# A nanobody against peptidylprolyl isomerase

The starting design is a nanobody that sits against its target, a peptidylprolyl isomerase, using all three binding loops (CDR1, CDR2 and CDR3) and a little of its framework.

Target sequence: MGVEIETLTPGDGRTFPKKGQRVVVHYVGTLADGKVFDSSRSRGKPFKFKIGHQEVIRGWEEGVAQMSVGQRAKLICSPDYAYGSKGHPGVIPPNATLTFDVDPELC

Starting design: QVQLQESGGGLVQAGGSLRLSCAASGSDIDDYYITWYRQAPGKQREWVATMYALGDIVYASSVEGRFTLSRDNAKNTVYLQMNSLKPEDTAVYYCNLAKMRLEYWGQGTQVTVSS

Backbone model:
């Protein structure tokens, strides 16, 4: 499936973000070898985006949409749910599976 | 909206140096992956260097040891110091900021290295 969700902290199981909702997240992103390539925590501020507006990779669009209030999870994103065969030169290699420890402040 | 403006290009003799600047507005540059690309006439755009969000820097092998990428968060500006320039470094240099599917480009600055 393009994104696997591994729950670290359960949410309420009933309150989910809606399309267009602004989501505020802390996250740590790692490559398959465990190298951290990005972290909102190292910058000391969260990342914000509107879910459903294609501001984030597909793994986040679909994965965060399935997370309920209070939930923290790892999102394991296959390449076509991340940066695909292009990757991002110097940052994300081609065909990379990315893992994100995502801690959103939903609603 | 994030906007980028490159500057610092020009004509320089081989062996010389230039410092390119990329000034950003509309967001903090430390939120993004910061990349320089270059494009010579009739060629595909070539990756030059990237600063990761964590501050690690990776250079293309063709420029490693000659180019240095840095940033000044107080001025919201990225710099590319280019030393030991060669004629093959002649290109339009583009600043790029990227985060997830968000991506912003400057209009580019011309660097011409004469023999």
């Amino acid at each position: 499936m393009g994104v696997e969700i591994e729950t670290l902290t359960p949410g309420d199981g009933r309150t989910f973000p809606k399309k267009g909702q602004r989501v505020v997240v802390h996250y740590v992103g790692t490559l398959a070898d465990g190298k951290v390539f990005d972290s909102s925590r190292s910058r000391g501020k969260p990342f914000k985006f509107k879910i459903g507006h294609q501001e984030v990779i597909r793994g986040w669009e679909e994965g965060v949409a399935q997370m309920s209030v209070g939930q923290r999870a790892k999102l394991i994103c296959s390449p076509d749910y991340a940066y695909g065969s292009k990757g991002h030169p110097g940052v994300i290699p081609p065909n990379a599976t990315l893992t994100f420890d995502v801690d959103p402040e939903l609603c | 909206q994030v906007q980028l403006q490159e500057s610092g290009g020009g004509l320089v003799q081989a062996g010389g140096s230039l410092r390119l600047s990329c000034a950003a507005s509309g967001s903090d540059i430390d939120d993004y992956y910061i990349t320089w690309y270059r494009q010579a006439p009739g060629k595909q755009r070539e990756w030059v260097a990237t600063m990761y969000a964590l501050g690690d820097i990776v250079y293309a092998s063709s420029v490693e040891g000659r180019f240095t990428l840095s940033r000044d968060n107080a001025k919201n500006t990225v710099y590319l110091q280019m030393n030991s320039l060669k004629p093959e470094d002649t290109a339009v240099y583009y600043c790029n900021l990227a985060k997830m599917r968000l991506e912003y480009w400057g209009q580019g600055t011309q660097v011409t290295v004469s023999s």

Residues are numbered sequentially along each chain, not by an antibody scheme. In CDR1, three aspartates pair with target Lys45, one also reaching Arg43, while binder Tyr33 lies against target Asp38, His88 and Val91. CDR2 and framework Trp47 cover the target loop from Pro89 to Val91. CDR3 places Met100 among the target's hydrophobic Phe47, Val56, Ile57, Trp60 and Phe100.

All structures here are models, so every effect on binding is predicted rather than measured. Each mutant is made from, and compared with, the best design so far, called the parent. All mutations are in the binder.

## Around target Asp38 and Arg43

What happens on changing alanine 53 to serine and lysine 99 to arginine?

The mutant comes out ahead in the prediction and becomes the parent. In CDR2, Ala53 only grazes target Asp38 and Arg43, whereas serine's hydroxyl allows hydrogen bonds to both. In CDR3, Arg99 behaves like the lysine, resting on target Phe47 near the like charge of Arg43. Elsewhere, binder Asp31 loses its salt bridge to target Arg43. Neither mutation can be credited alone.

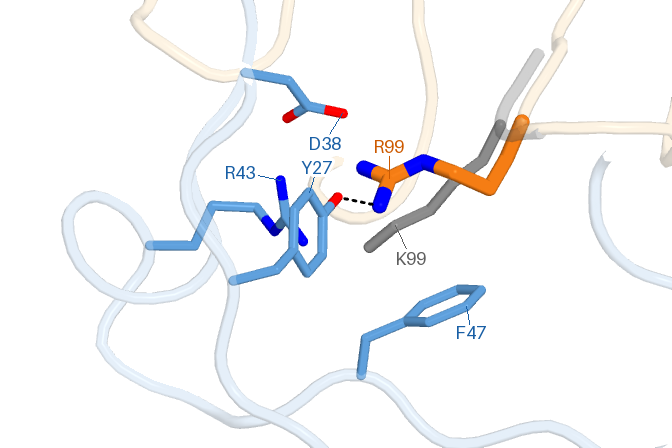
Lysine 99 to arginine, with the old side chain in gray, the new one in orange, and target Tyr27, Asp38, Arg43 and Phe47 in blue. Each close-up shows one of several predicted models, with close polar atoms joined by dashes; a bond that most other predictions lack is treated as absent in the text.

How does arginine 99 to tryptophan fare?

It comes out far behind in the prediction. Tryptophan keeps the contact with target Phe47, adds Tyr27, Val56 and Trp60, and hydrogen-bonds to Tyr27 and Asp38. These gains do not explain the result, though a rigid ring may be harder to accommodate here than a flexible, charged chain.

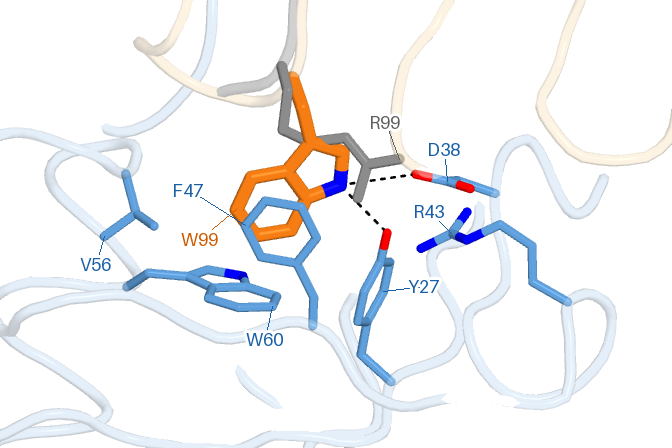
Arginine 99 to tryptophan, among target Tyr27, Asp38, Phe47 and Trp60.

What does serine 53 to threonine do?

The prediction puts it behind the parent. Threonine keeps the hydrogen bond to target Asp38 but loses the one to Arg43, which pairs with binder Asp31 again. The extra methyl group may fit awkwardly, but the contacts leave the cause open.

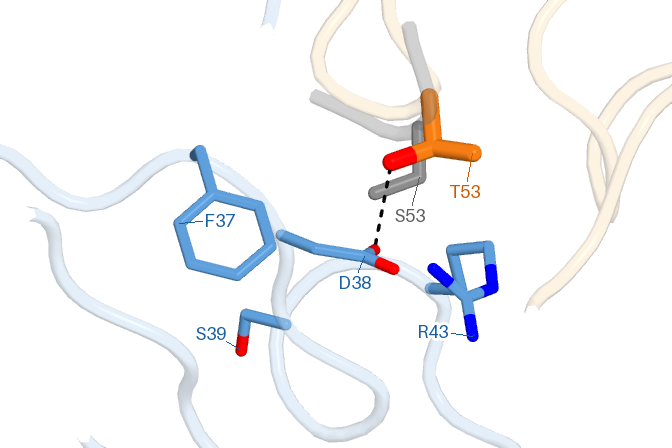
Serine 53 to threonine, beside target Asp38 and Arg43.

What follows from changing aspartate 31 to asparagine?

This mutant also comes out behind. Binder Asp31 forms a salt bridge with target Lys45, while the neutral asparagine hardly reaches Lys45 or Arg43. Because the two side chains are similar in size, the lost negative charge is the likely cause.

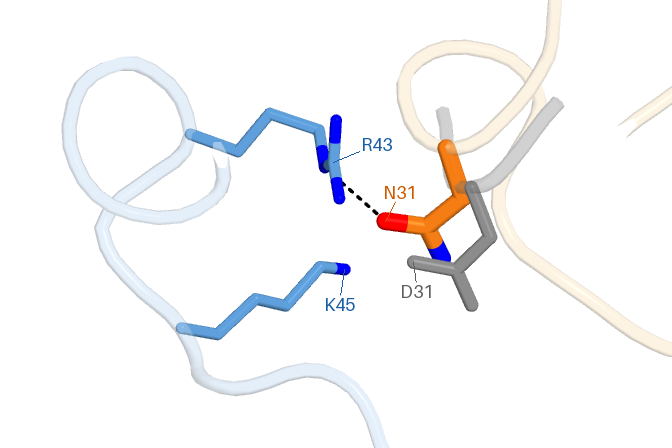
Aspartate 31 to asparagine, near target Arg43 and Lys45.

## The patch around target Phe37 and Val91

Where does tyrosine 33 to phenylalanine leave the design?

It comes out ahead in the prediction, and Phe33 is carried forward. Removing the hydroxyl costs a hydrogen bond to target Asp38, but the ring keeps its packing and adds target Phe37 and Ile92. This largely nonpolar patch seems to prefer a plain ring. Binder Asp31 also regains its salt bridge to target Arg43, and binder Leu54 reaches target Asp38 and Ser39.

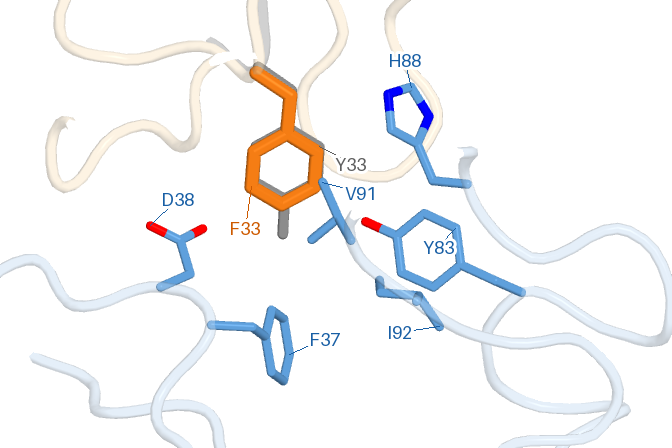
Tyrosine 33 to phenylalanine, among target Phe37, Asp38, His88, Val91 and Ile92.

What about tyrosine 52 to isoleucine?

The mutant comes out ahead and is the new parent. In CDR2, Tyr52 touches target Lys35, Phe37, Gly90 and Val91 and hydrogen-bonds to the Gly90 backbone. Isoleucine keeps only Phe37 and Val91, while binder Leu54 trades target Ser39 for Phe37. A smaller side chain may let the loop settle more comfortably.

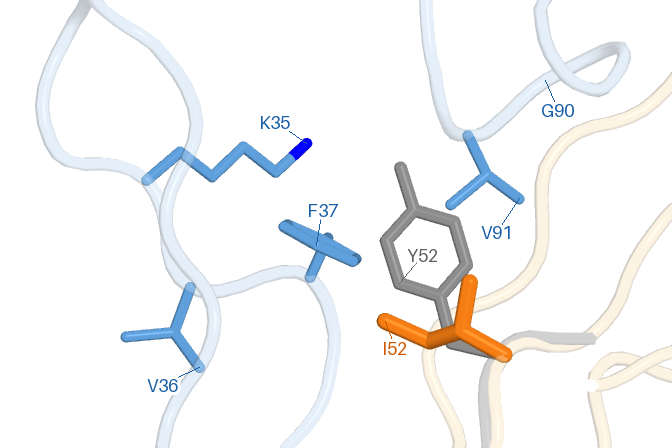
Tyrosine 52 to isoleucine, beside target Lys35, Phe37, Gly90 and Val91.

How do isoleucine 52 to phenylalanine and leucine 102 to proline fare together?

They fall far behind in the prediction. In the parent, Ile52 meets target Phe37 and Val91, and Leu102 in CDR3 meets target Glu55. The mutant cannot be placed reliably on the target, so its contacts are unknown. The ring might crowd CDR2, or proline might distort CDR3.

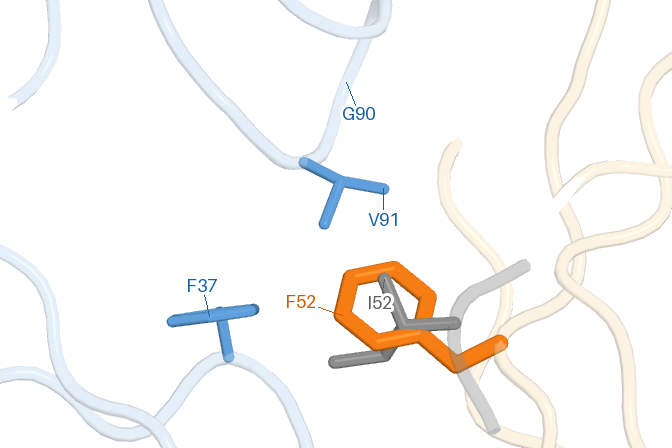
Isoleucine 52 to phenylalanine, with target Phe37, Gly90 and Val91.

## Across CDR2 and its neighboring loops

What results from serine 53 to tyrosine with alanine 98 to serine?

The pair comes out behind. Tyr53 lies against target Ser42, giving up serine's hydrogen bonds to Asp38 and Arg43, and binder Leu54 leaves target Val36 and Phe37. In CDR3, Ser98 hydrogen-bonds to target His88, which alanine only brushes, but binder Thr35 loses its own bond to that histidine. Either mutation could be responsible.

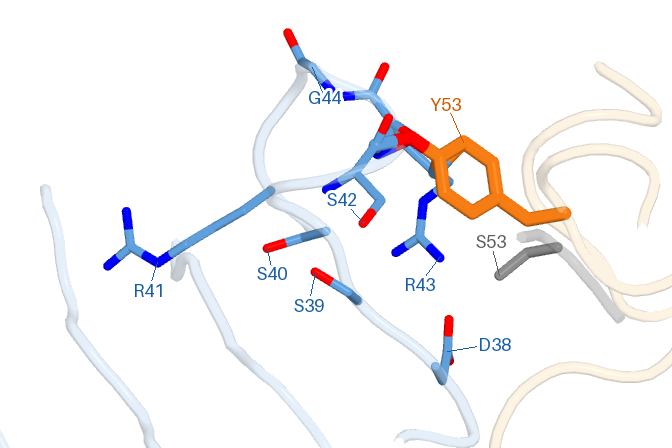
Serine 53 to tyrosine, along the target stretch from Asp38 to Gly44.

How does aspartate 56 to glutamate compare?

It comes out level in the prediction, so the parent stays. Binder Asp56 has no steady partner, while the longer glutamate forms a salt bridge with target Lys35. An ion pair at the edge of an interface may gain little over contact with water.

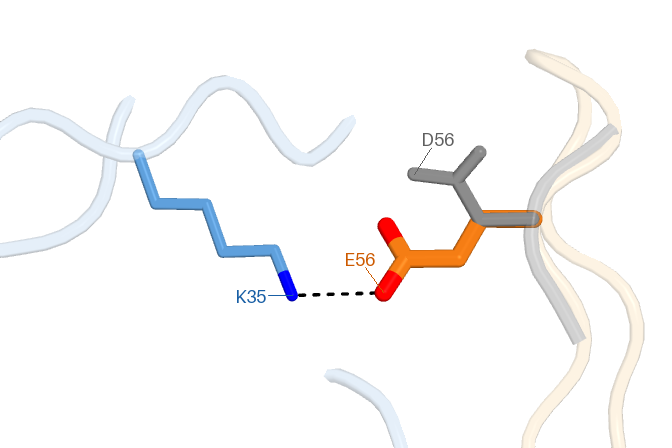
Aspartate 56 to glutamate, near target Lys35.

What happens with arginine 101 to methionine and leucine 102 to lysine?

The prediction is about even, and neither mutation is kept. Like arginine, Met101 makes a backbone-to-backbone hydrogen bond with target Glu55 and rests on Val56 and Ile57, though it trades packing against Gln54 for Glu55. Binder Lys102 touches target Glu55 as leucine does. The charge at 101 appears dispensable, unless the new lysine compensates.

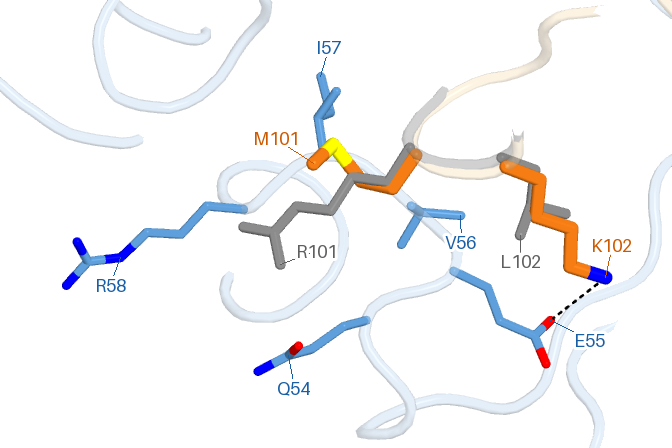
Arginine 101 to methionine and leucine 102 to lysine, along target Gln54 to Arg58.

Where do isoleucine 52 to leucine and valine 58 to tyrosine land?

They come out behind the parent. Leu52 still meets target Phe37 and Val91, and Tyr58 keeps valine's contact with target Gly90 while adding a hydrogen bond to Lys35. With contacts preserved or gained, the setback has no evident explanation.

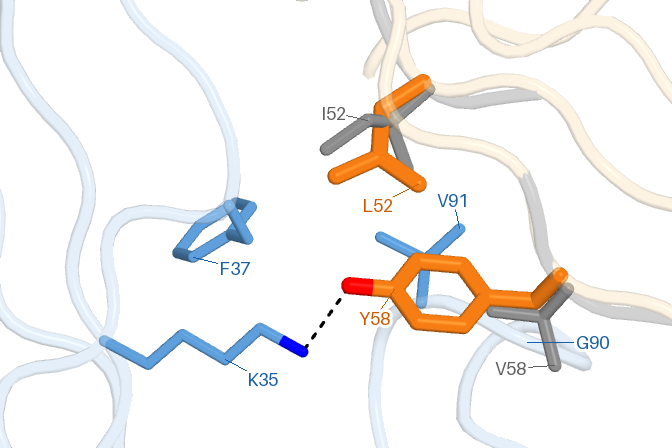
Isoleucine 52 to leucine and valine 58 to tyrosine, with target Lys35, Phe37, Gly90 and Val91.

What does isoleucine 34 to valine do?

Mutant and parent come out level, and the parent is retained. Neither side chain at this CDR1 position makes lasting contact with the target.

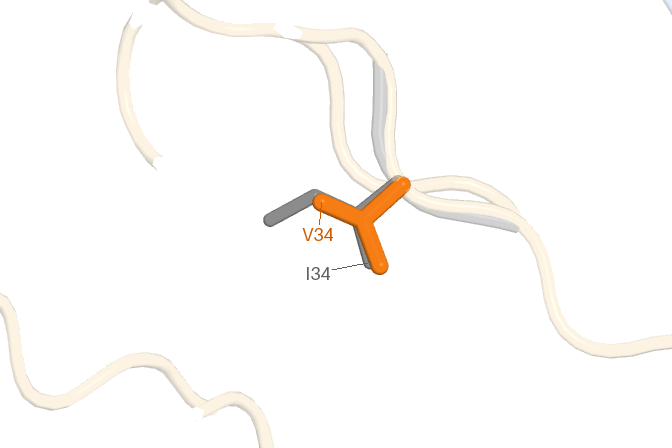
Isoleucine 34 to valine, with no target residue close enough to draw.

And isoleucine 34 to valine combined with valine 58 to phenylalanine?

This too is roughly a tie in the prediction and is set aside. Position 34 stays out of contact, while Phe58 extends from target Gly90 to Val91 with no apparent benefit.

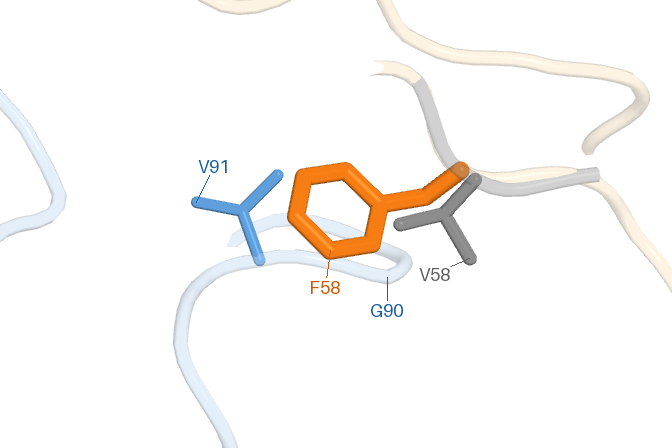
Valine 58 to phenylalanine, beside target Gly90 and Val91.

How does serine 53 to glutamate turn out?

It comes out about even, so serine stays. Glutamate leans on target Arg43 without either of serine's hydrogen bonds to Asp38 and Arg43. Those bonds alone therefore seem unable to account for this position's preferences.

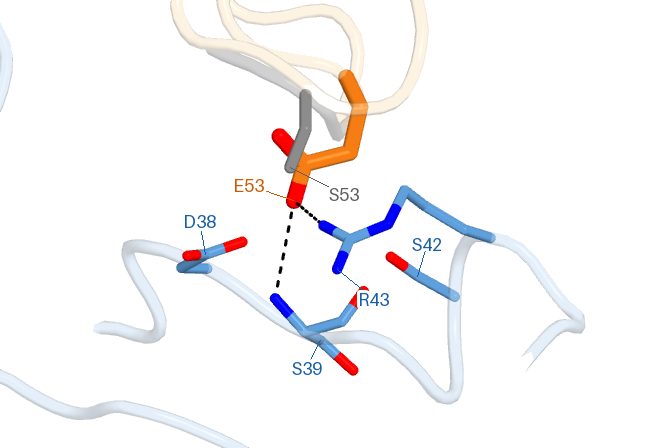
Serine 53 to glutamate, near target Asp38, Ser42 and Arg43.

## The hydrophobic pocket and its rim

What is the effect of phenylalanine 33 to proline?

The mutant comes out behind in the prediction. Proline keeps target His88 and Val91 but loses Phe37 and Asp38. Binder Thr35, Tyr37 and Thr50 also lose contacts with the target's His88 to Val91 loop. Binder Arg99 gains bonds to target Tyr27 and Asp38, apparently too little to replace the aromatic ring.

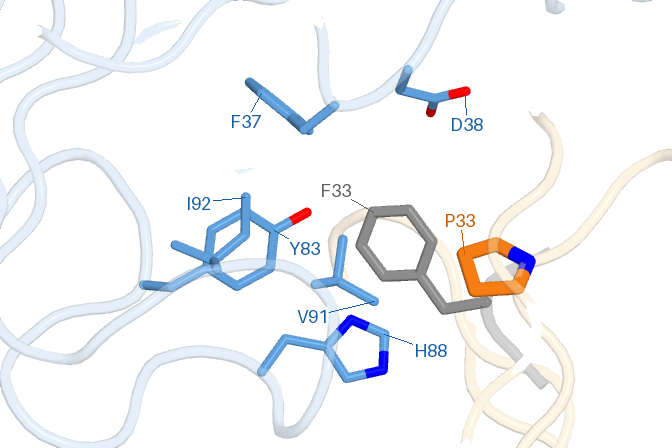
Phenylalanine 33 to proline, among target Phe37, Asp38, His88 and Val91.

What about arginine 101 to phenylalanine?

The prediction leaves it far behind. The ring still touches target Val56 and Ile57, but the Gln54 contact and the backbone hydrogen bond to Glu55 are gone. Since the tolerated methionine preserves that bond, its loss is a plausible cause.

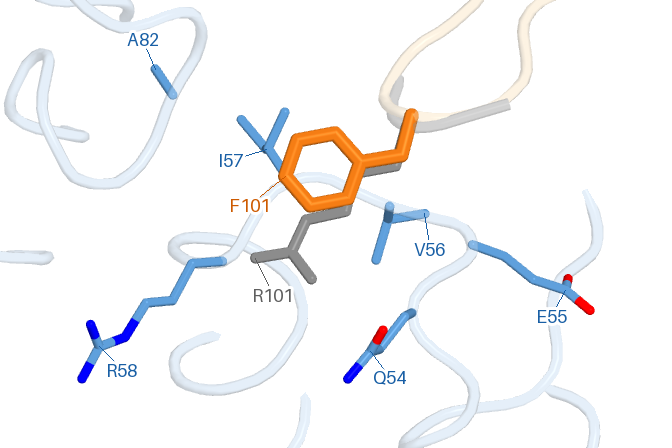
Arginine 101 to phenylalanine, beside target Gln54, Glu55, Val56 and Ile57.

How does arginine 99 to tyrosine compare?

It comes out far behind the parent. Tyrosine retains target Phe47 and adds packing and hydrogen bonds with Tyr27 and Asp38. As with tryptophan, the contacts do not reveal the penalty, but the two results suggest that this position needs flexibility, positive charge or both.

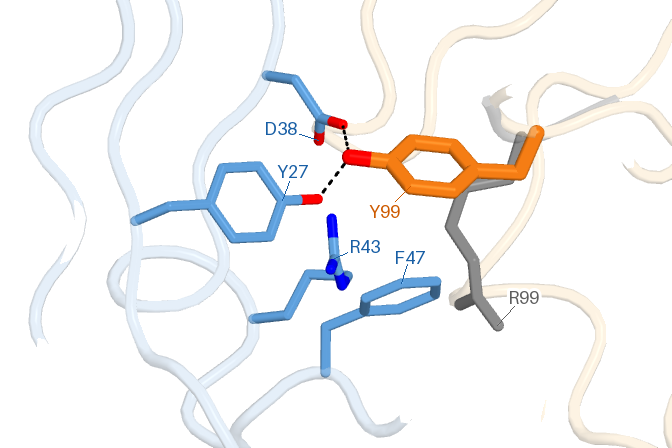
Arginine 99 to tyrosine, among target Tyr27, Asp38, Arg43 and Phe47.

What comes of aspartate 30 to threonine with leucine 54 to phenylalanine?

The mutant finishes level in the prediction and is not kept. Thr30 replaces a salt bridge to target Lys45 with a hydrogen bond. Phe54 covers target Val36, Phe37 and Asp38 as leucine does, and adds Ser39 and Ser42. The effects may both be small, or they may cancel.

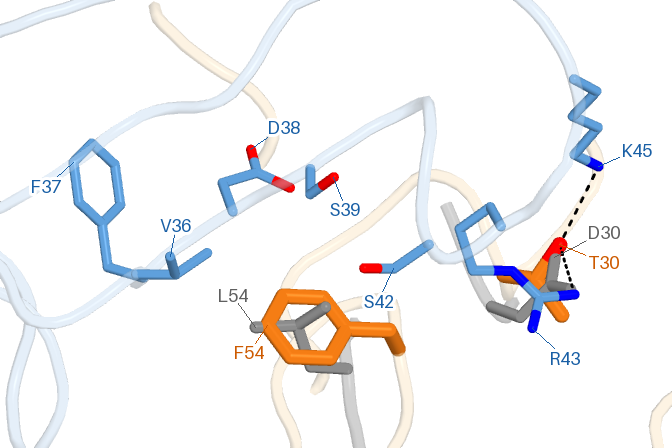
Leucine 54 to phenylalanine and aspartate 30 to threonine, with target Val36 to Ser39, Ser42 and Lys45.

What happens with isoleucine 52 to aspartate and alanine 98 to leucine?

The pair comes out ahead in the prediction, and both mutations are kept. Asp52 holds on to target Val91 but loses Phe37, while Leu98 lies against target His88, which alanine scarcely reaches. Better filling beside the histidine may help, but neither mutation is tested alone.

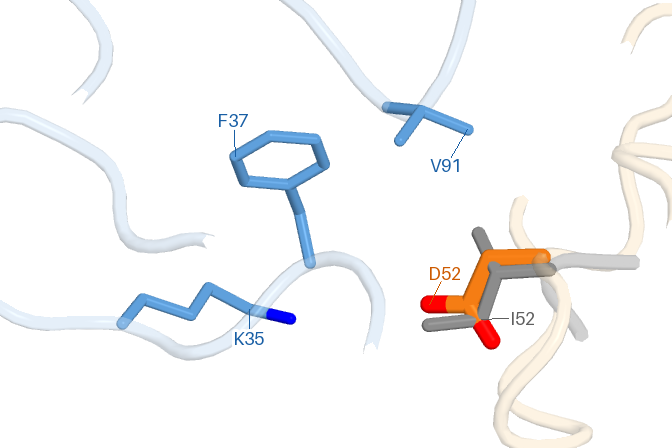
Isoleucine 52 to aspartate, near target Lys35, Phe37 and Val91.

## The whole interface

This last mutant is the best overall, far ahead of the starting design in the prediction. It differs from the start by Phe33, Asp52, Ser53, Leu98 and Arg99.

Final design: QVQLQESGGGLVQAGGSLRLSCAASGSDIDDYFITWYRQAPGKQREWVATMDSLGDIVYASSVEGRFTLSRDNAKNTVYLQMNSLKPEDTAVYYCNLLRMRLEYWGQGTQVTVSS

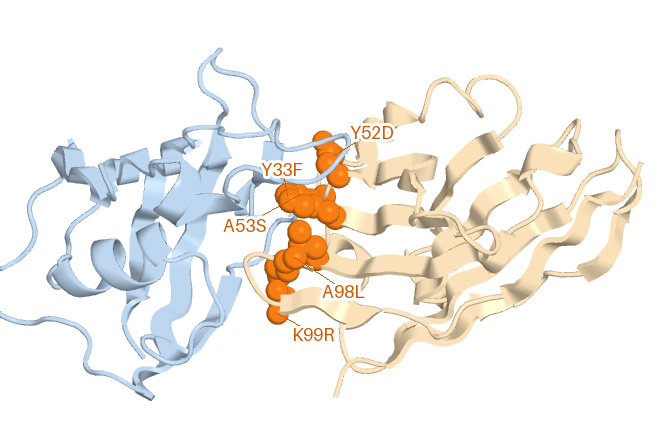
The final complex, with the target in pale blue, the binder in pale orange, and side chains that differ from the start as orange spheres.

In CDR3, the predictions favor a long, flexible, positive side chain at 99, and arginine or a similarly flexible residue at 101 that preserves the backbone bond to target Glu55. Between them, binder Met100 fills the hydrophobic pocket and bonds through its backbone to target Tyr83, although no mutant tests it. In CDR1, they favor a negative charge at 31, facing target Arg43 and Lys45, and phenylalanine at 33, against target Phe37, His88 and Val91.

In CDR2, position 52 does well with something smaller than tyrosine: isoleucine, or aspartate when paired with leucine at 98. Serine suits 53, with glutamate about equal.

The predictions argue against aromatic rings at 99 or 101, proline at 33, threonine at 53, asparagine at 31, and phenylalanine at 52 combined with proline at 102. Extra contacts alone are a poor guide on this target, since several mutants gain them and still come out level or behind.